Interviewer: The target is a bacterial ArsR family transcriptional regulator: MTRTQTVTGDSGAGTPVPDPQEDDKLARLAKALGHPARIRIIRTLLRRRTCIGCDIVEEIGLAASTTSEHLRILKEAGLIIGEIARPRVCYSLDPTAAKPLMDFLRGIEAGNPPRLPE

The starting minibinder is: NRKERKRKKIKKELSDLEYMLENYDLEFETMALFLEFAQNFLYDAEELGDKKLVKRIKKFKKKVLKKMKEYLKEHGNEEEEEIYQELKEYYN

The two are predicted to dock like this:
Amino acid sequence: MTRTQTVTGDSGAGTPVPDPQEDDKLARLAKALGHPARIRIIRTLLRRRTCIGCDIVEEIGLAASTTSEHLRILKEAGLIIGEIARPRVCYSLDPTAAKPLMDFLRGIEAGNPPRLPE
Amino acid sequence: NRKERKRKKIKKELSDLEYMLENYDLEFETMALFLEFAQNFLYDAEELGDKKLVKRIKKFKKKVLKKMKEYLKEHGNEEEEEIYQELKEYYN
């Protein structure tokens, strides 16, 4: 007999409840951000404040094939939106996509232990 | 020289895109992005006077449009079909 047990039913404040779907979602978001080229793409989109097309290739300084793969990874994670503004493709940030990861990281910051003295 | 380096770069990038088109499951907008890349390569190839490369790029554009049409048969909606017709006319 094998029994999987989860932490449930505790109305006490500050006790986290495991949520495997939330964990997977957070991991996918973090993994999508885990490449310097993808960070540069996001910084470029933040700076432009408008969508950007194929000229992102020149901004990033990578080959077209490599750049398109990074864009696909970011889009699959939901961090960017690709639209066809005929005849051109236009990429922009989804400003709400990173919120679950941001909330998670803020939770870590709020729960930091006291710094040890030297 | 500068022209030969540019020709070599275009050939390499085109080869990579050709490989992805044949071997990857590409999204509709990614294939549209490939058309945009190819059009830019086409302008450069025409400036270089490289008729062989121009012909190769035009063939690639047709292959991308064919793959987009195949995508629509399995996934298509009315909006994507309208976009496809506009891209086909623009990039022909």
């Amino acid at each position: 007999m094998t029994r999987t047990q989860t932490v449930t039913g505790d109305s006490g404040a500050g006790t986290p409840v495991p949520d495997p779907q939330e964990d997977d979602k957070l991991a996918r978001l973090a993994k999508a951000l885990g490449h310097p080229a993808r960070i540069r793409i996001i910084r470029t989109l933040l700076r432009r404040r408008t969508c950007i097309g194929c000229d992102i290739v020149e901004e990033i300084g990578l080959a077209a094939s490599t750049t398109s793969e990074h864009l696909r990874i970011l889009k699959e994670a939901g961090l960017i939106i690709g639209e066809i503004a005929r005849p051109r493709v236009c990429y922009s940030l989804d400003p709400t996509a990173a919120k679950p990861l941001m909330d998670f990281l803020r939770g870590i910051e709020a729960g930091n232990p006291p710094r040890l003295p030297e | 020289n500068r022209k030969e380096r540019k020709r070599k770069k275009i050939k390499k990038e085109l080869s990579d895109l050709e490989y992805m088109l044949e071997n990857y499951d590409l999204e509709f907008e990614t294939m549209a992005l490939f058309l945009e890349f190819a059009q830019n390569f086409l302008y450069d190839a025409e400036e270089l006077g490289d008729k062989k490369l121009v012909k190769r790029i035009k063939k690639f554009k047709k292959k991308v449009l064919k793959k987009m049409k195949e995508y629509l048969k399995e996934h298509g909606n009315e909006e994507e079909e309208e976009i496809y017709q506009e891209l086909k006319e623009y990039y022909n």

Designer: All structures and outcomes here are computed predictions, with no assay behind them.

Interviewer: The first mutant combines E13→Q, F34→Y and Y84→F. Binder E13 touches target A63 and hydrogen-bonds to A64's backbone, F34 grazes target S68, and Y84 makes no lasting contact. Is it at least as good as the start?

Designer: Yes, it's predicted to roughly match it, so we keep the start as the running best. Q13 loses target A63 but retains the hydrogen bond, suggesting an amide can do that job.

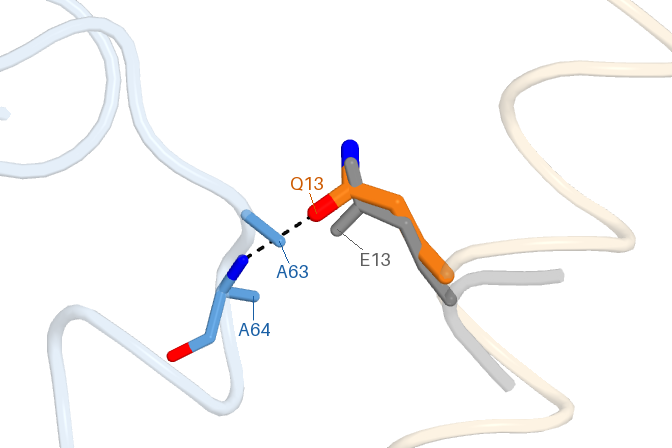
E13→Q beside target A63 and A64, with the old side chain gray, the new one orange and target residues blue. Each close-up shows one of several predicted models, with close polar atoms joined by dashes; the text follows the consensus of the predictions, so the two can differ.

Interviewer: Binder E29 forms a salt bridge with target K75, L33 sits against C54, S68, V89 and Y91, and E36 binds R88 and V89's backbone. Do E29→D, L33→E and E36→R strengthen or weaken the complex?

Designer: They weaken it sharply in the prediction, leaving no reliable placement. Likely causes are a charge in a largely nonpolar patch and an arginine facing target R88.

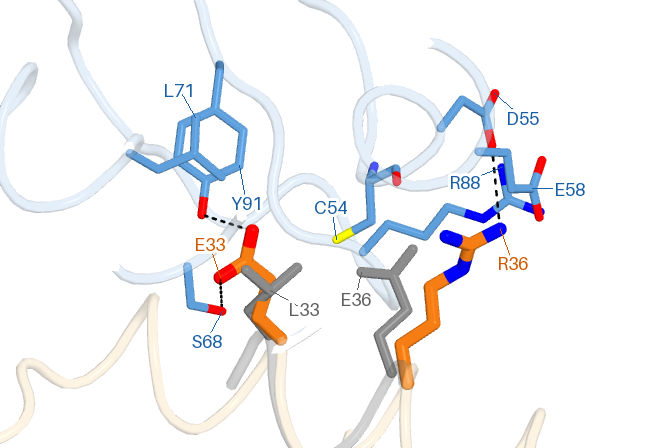
L33→E and E36→R near target C54, S68, R88 and Y91.

Interviewer: Binder F28 and E29 both rest on target I84. What do E13→V, F28→L and E29→Y do to the complex's strength?

Designer: It's predicted to drop steeply. Y29 spreads over the target strand at G82 to I84, but the K75 salt bridge goes, L28 loses contact, and valine's side chain cannot hydrogen-bond to A64. Those losses probably outweigh the extra packing.

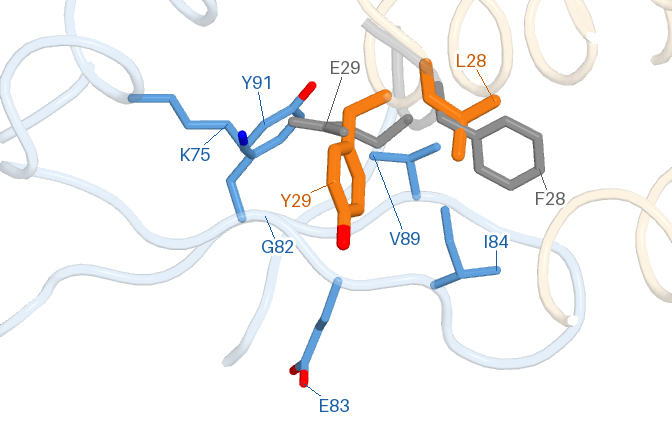
E29→Y and F28→L with target K75, G82, E83 and I84.

Interviewer: Binder E86 pairs with target R86. Would E29→D, F34→D and E86→Y hurt binding?

Designer: Yes, they're predicted to hurt. D29 keeps target K75 and hydrogen-bonds to Y91, D34 bonds to S68, and Y86 covers R86 and P87. However, binder M20 leaves target S65, and binder E36 loses its salt bridge. New hydrogen bonds evidently guarantee no gain.

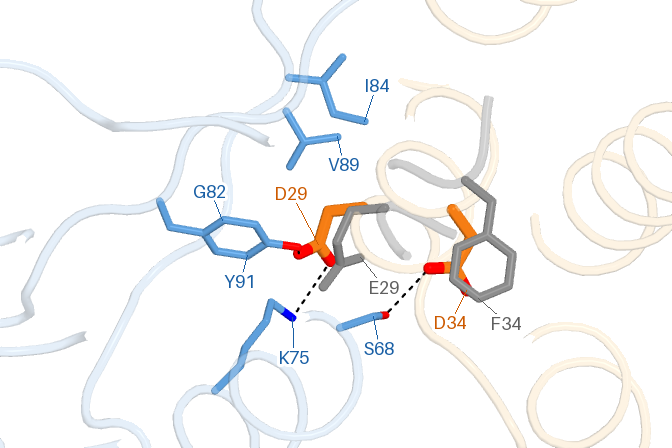
E29→D and F34→D near target S68, K75 and Y91.

Interviewer: Binder A32 touches target I84, while binder Y91 stacks on target P87 and bonds to its backbone. Do E13→N, A32→E and Y91→F strengthen the hold?

Designer: No, predicted binding gets much weaker, and the binder shifts. E32 pairs with target K75, but N13 loses the A64 hydrogen bond and F91 disengages. Putting a charge where alanine met target I84 may disturb the fit.

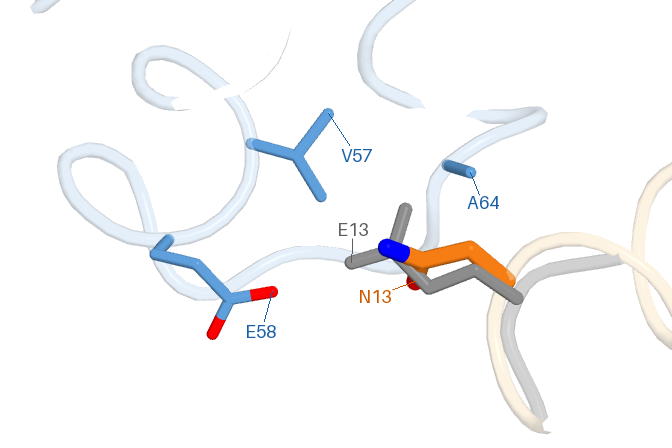
E13→N near target V57, E58 and A64, with the old binder laid onto the new pose.

Interviewer: Binder F37 covers target C54, V57 and A64. Evaluate E29→W, F37→I and Y91→V: better, worse or equivalent?

Designer: A worse binder, by prediction. W29 lies along the target strand without a salt bridge, I37 misses C54, and V91 loses P87. The smaller side chains at 37 and 91 probably lack the reach.

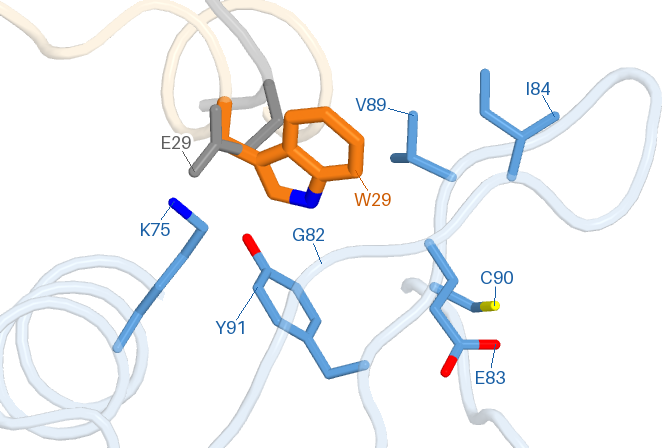
E29→W against target K75, G82, E83 and V89.

Interviewer: Take E13→L, F34→S and E86→W, at the positions facing target A64, S68 and R86. Does this mutant reach the running best's level?

Designer: No, it's predicted to fall far short, with no dependable pose. Leucine cannot make glutamate's hydrogen bond to target A64, which may contribute, but the three effects can't be separated.

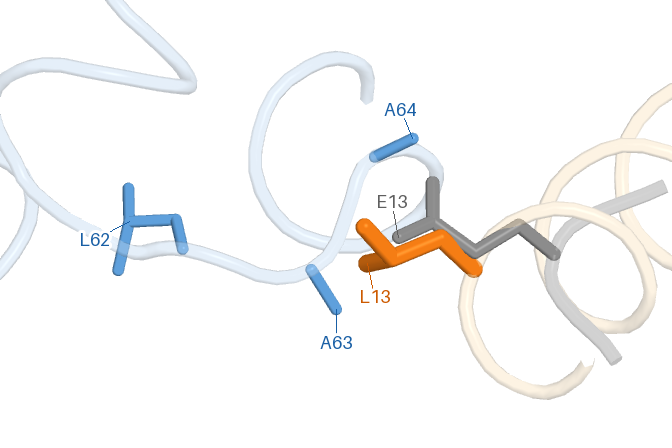
E13→L beside target L62, A63 and A64.

Interviewer: Binder M20 leans on target S65, and L72 has no stable target contact. Do M20→Y, E29→D and L72→V strengthen or weaken the complex?

Designer: They weaken it in the model. Y20 still meets target S65, and D29 keeps K75 and bonds to Y91. But D29 loses target I84, and binder Y91 stops packing on target P87, which may explain the decline.

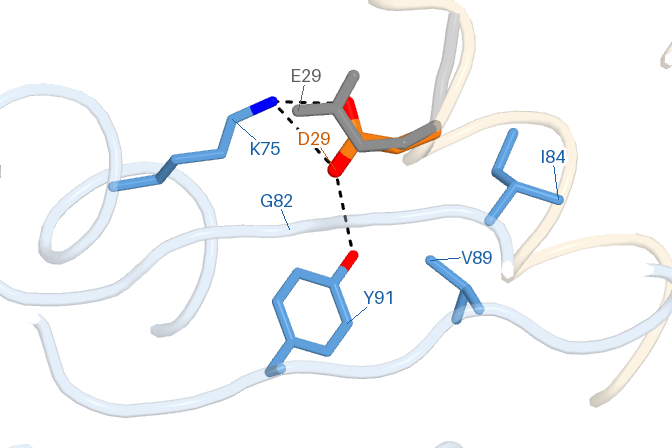
E29→D with target K75, I84 and Y91.

Interviewer: Binder L17 rests on target A64 and S65, and L87 on target P87. What do L17→Q, E36→Q and L87→A do?

Designer: They greatly weaken predicted binding, and the placement becomes uncertain. Two leucine contacts turn polar or shrink while the charge facing target R88 disappears, so several supports may fail together.

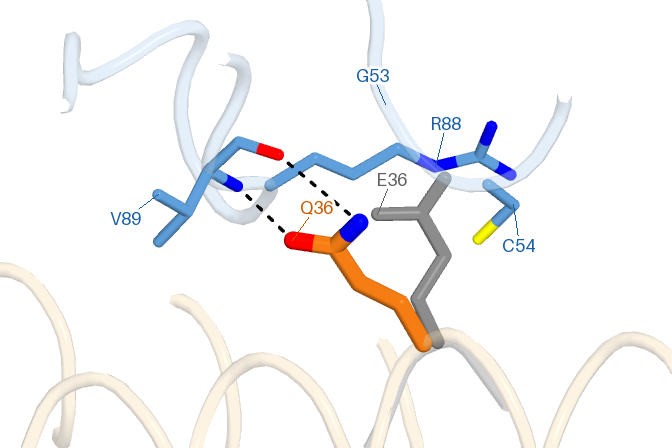
E36→Q near target C54, R88 and V89.

Interviewer: Returning to the residues facing target K75, S68 and R86, would E29→Q, F34→D and E86→Y hurt?

Designer: Yes, they're expected to. Q29 hydrogen-bonds to target E83's backbone, and D34 and Y86 make the same contacts as before. Binder M20 again leaves target S65, and binder Y91 stops packing on P87. With either aspartate or glutamine at 29 the mutant suffers, casting suspicion on something in the shared pair.

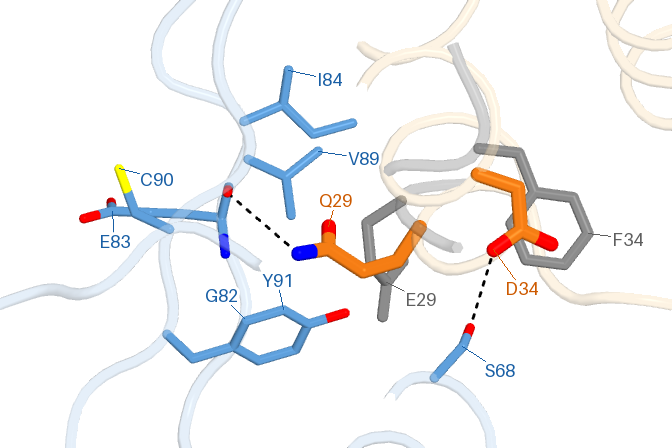
E29→Q and F34→D near target S68, E83 and Y91.

Interviewer: Do L17→V, F28→L and Y91→L, at the contacts with target A64, I84 and P87, strengthen the hold?

Designer: No, modelled binding is far weaker. L28 retains target I84 this time, but V17 loses A64 and L91 loses P87. Binder E36's salt bridge goes too. Smaller side chains seem to leave these surfaces poorly covered.

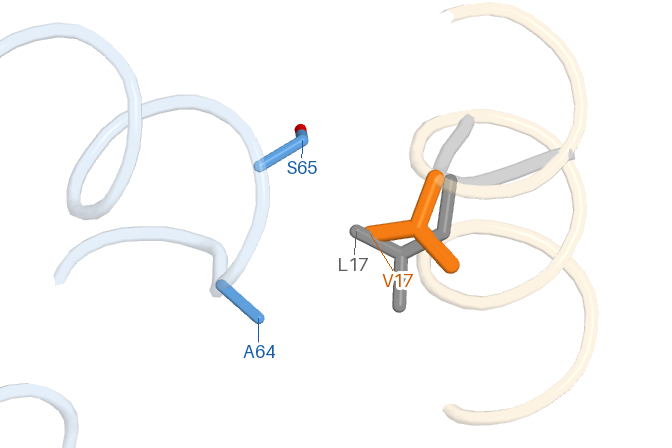
L17→V beside target A64 and S65.

Interviewer: Binder D16 only brushes target S65. Evaluate E13→N, D16→E and E36→L, which also changes both glutamates that bond to target backbone.

Designer: A much worse binder in the prediction, with no trustworthy pose. Leucine's side chain can bond to neither target V89 nor R88. Every mutant replacing binder E36 so far loses its pose, suggesting it's an anchor, though it never changes alone.

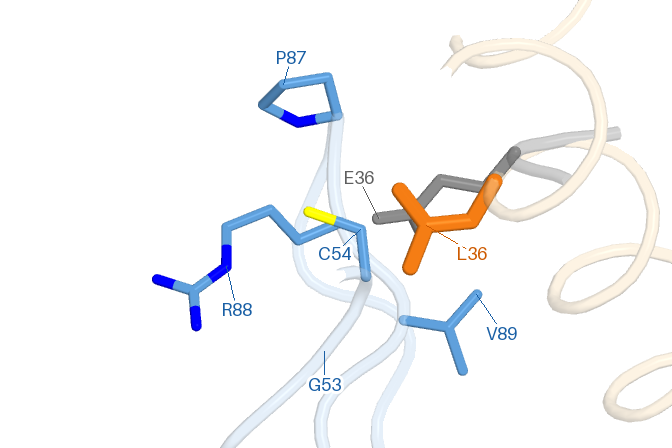
E36→L near target C54, R88 and V89.

Interviewer: Binder E47 and L72 make no lasting target contact, while E86 has its salt bridge to target R86. Do E47→G, L72→V and E86→Y at least match the running best?

Designer: Yes, they're predicted to surpass it, and all three carry forward. G47 and V72 stay off the interface, while Y86 trades the salt bridge for packing against target R86 and P87. An aromatic ring suits arginine and proline, making it a plausible contributor, though not an isolated one. This also points to F34→D as the likelier problem in the earlier Y86 mutants.

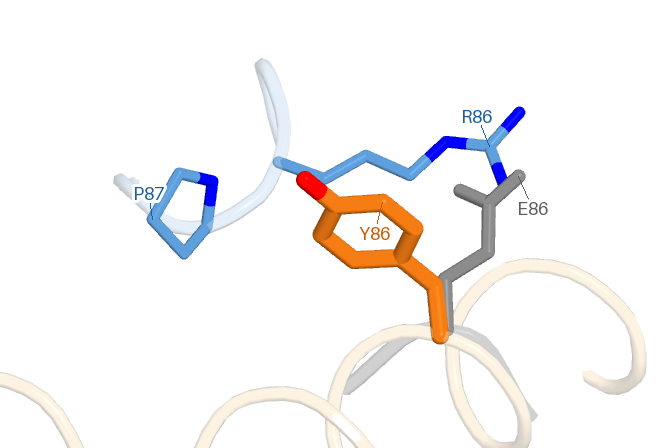
E86→Y against target R86 and P87.

Interviewer: In this running best, binder L33 touches target G53, S68 and V89, while L87 and Y91 lie on target P87. Do L33→I, L87→I and Y91→H strengthen or weaken the complex?

Designer: They weaken it greatly, as modelled. I33 keeps target G53 and V89, exchanging S68 for C54 and Y91, and I87 adds I84, but H91 loses P87. That lost ring contact may matter, as may isoleucine's different branching.

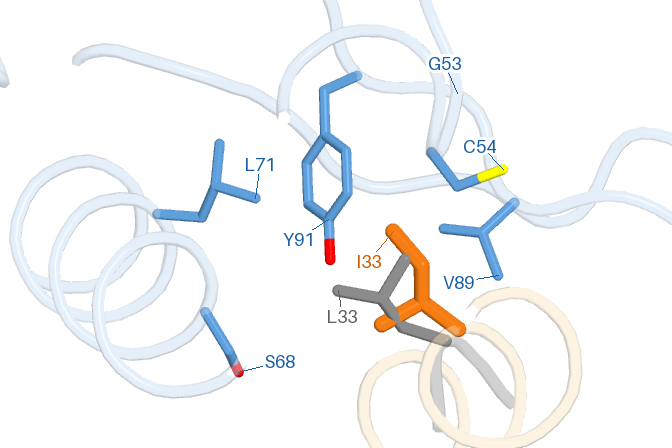
L33→I among target G53, C54, S68, V89 and Y91.

Interviewer: What do E29→D, L33→I and F37→D do, given that binder F37 covers target C54, V57 and A64?

Designer: Predicted binding falls drastically, and no convincing pose remains. D29 and I33 each appear in other mutants that keep a pose, so I suspect D37, which puts a charge against a nonpolar patch.

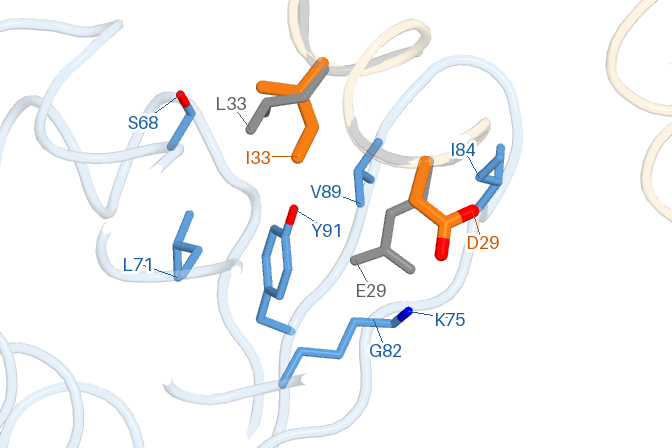
E29→D and L33→I near target S68, K75, V89 and Y91, with the mutant laid onto the earlier design's pose.

Interviewer: Would E13→I, E29→R and Y91→E hurt, at the positions holding target A64, K75 and P87?

Designer: Yes, severely in the prediction, with no reliable docking. Isoleucine lacks the hydrogen-bonding group, arginine likely repels target K75, and glutamate offers P87 no ring.

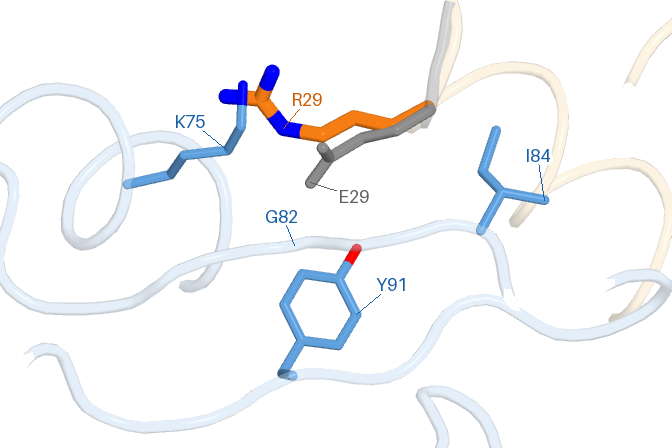
E29→R near target K75, G82, I84 and Y91, with the mutant laid onto the earlier design's pose.

Interviewer: Binder E27 now pairs with target K75 but sits near the like-charged E76. M20 touches target S65, and F28 touches I84. Do M20→N, E27→D and F28→Q strengthen the hold?

Designer: No, predicted binding weakens. D27 keeps the salt bridge without the close approach to target E76, and Q28 still meets I84. But N20 hardly reaches S65, and binder L33 loses target V89. Replacing two hydrophobic residues with amides probably costs packing.

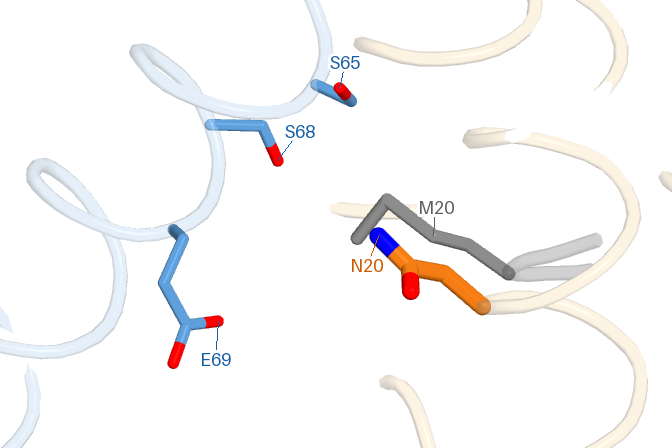
M20→N beside target S65, S68 and E69.

Interviewer: Binder I83 rests on target I84. Evaluate E27→L, F37→L and I83→V.

Designer: Worse, according to the model. V83 keeps target I84, but L27 exchanges the K75 salt bridge for contact with R72, and L37 misses A64. Like isoleucine, leucine seems too small to span phenylalanine's patch.

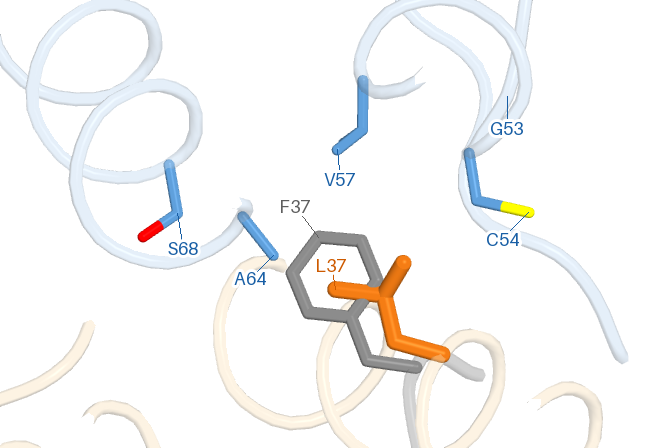
F37→L with target C54, V57 and A64.

Interviewer: Binder D16 skims target S65, and E27 and E29 both pair with target K75. Do D16→G, E27→D and E29→Q clear the running best's bar?

Designer: Yes, they're predicted to exceed it, and all three carry forward. G16 still only skims target S65. D27 holds K75 without crowding E76, while Q29 hydrogen-bonds to the backbone of target E83 and C90. Binder Y24 also gains contact with target E69. Perhaps D27 satisfies the lysine while the amide serves the strand. Both appear in weaker mutants too, so context matters and neither earns sole credit.

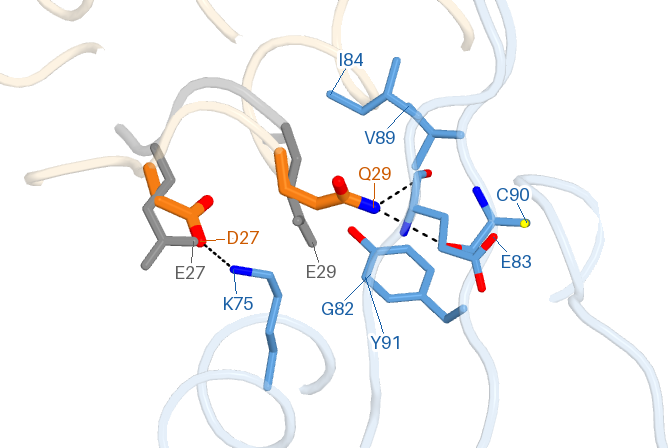
E29→Q and E27→D with target K75, E83, C90 and Y91.

Interviewer: Which design is best overall?

Designer: This one, carrying D16→G, E27→D, E29→Q, E47→G, L72→V and E86→Y. It has a confidently modelled interface and is predicted to bind better than the start. Its sequence is: NRKERKRKKIKKELSGLEYMLENYDLDFQTMALFLEFAQNFLYDAEGLGDKKLVKRIKKFKKKVLKKMKEYVKEHGNEEEEEIYQYLKEYYN

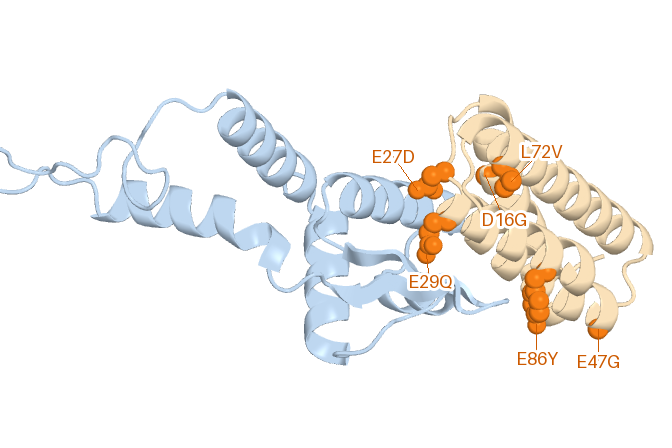
The whole final complex, with the target pale blue, the binder pale orange and side chains that differ from the start as orange spheres.

Interviewer: What does this target want from a binder?

Designer: The predictions favor a hydrophobic center: binder L33 against target C54, S68, V89 and Y91, with F37 spanning C54, V57 and A64. Binder L17 and M20 cover target S65, while F28, A32 and I83 meet target I84. Around target R86 and P87, they favor binder Y86, L87, Y90 and Y91.

The favored polar groups mostly meet target backbone: glutamate or glutamine at binder 13 for A64, glutamate at 36 for V89, and glutamine at 29 for E83 and C90, with aspartate at 27 pairing with target K75.

Since mutations always come in groups, individual preferences remain inferences. Still, the predictions argue against charges at binder 32, 33, 34 and 37, arginine facing target K75 or R88, nonpolar residues at 13, bulky rings at 29, smaller side chains at 17 and 37, and replacing binder E36 or Y91.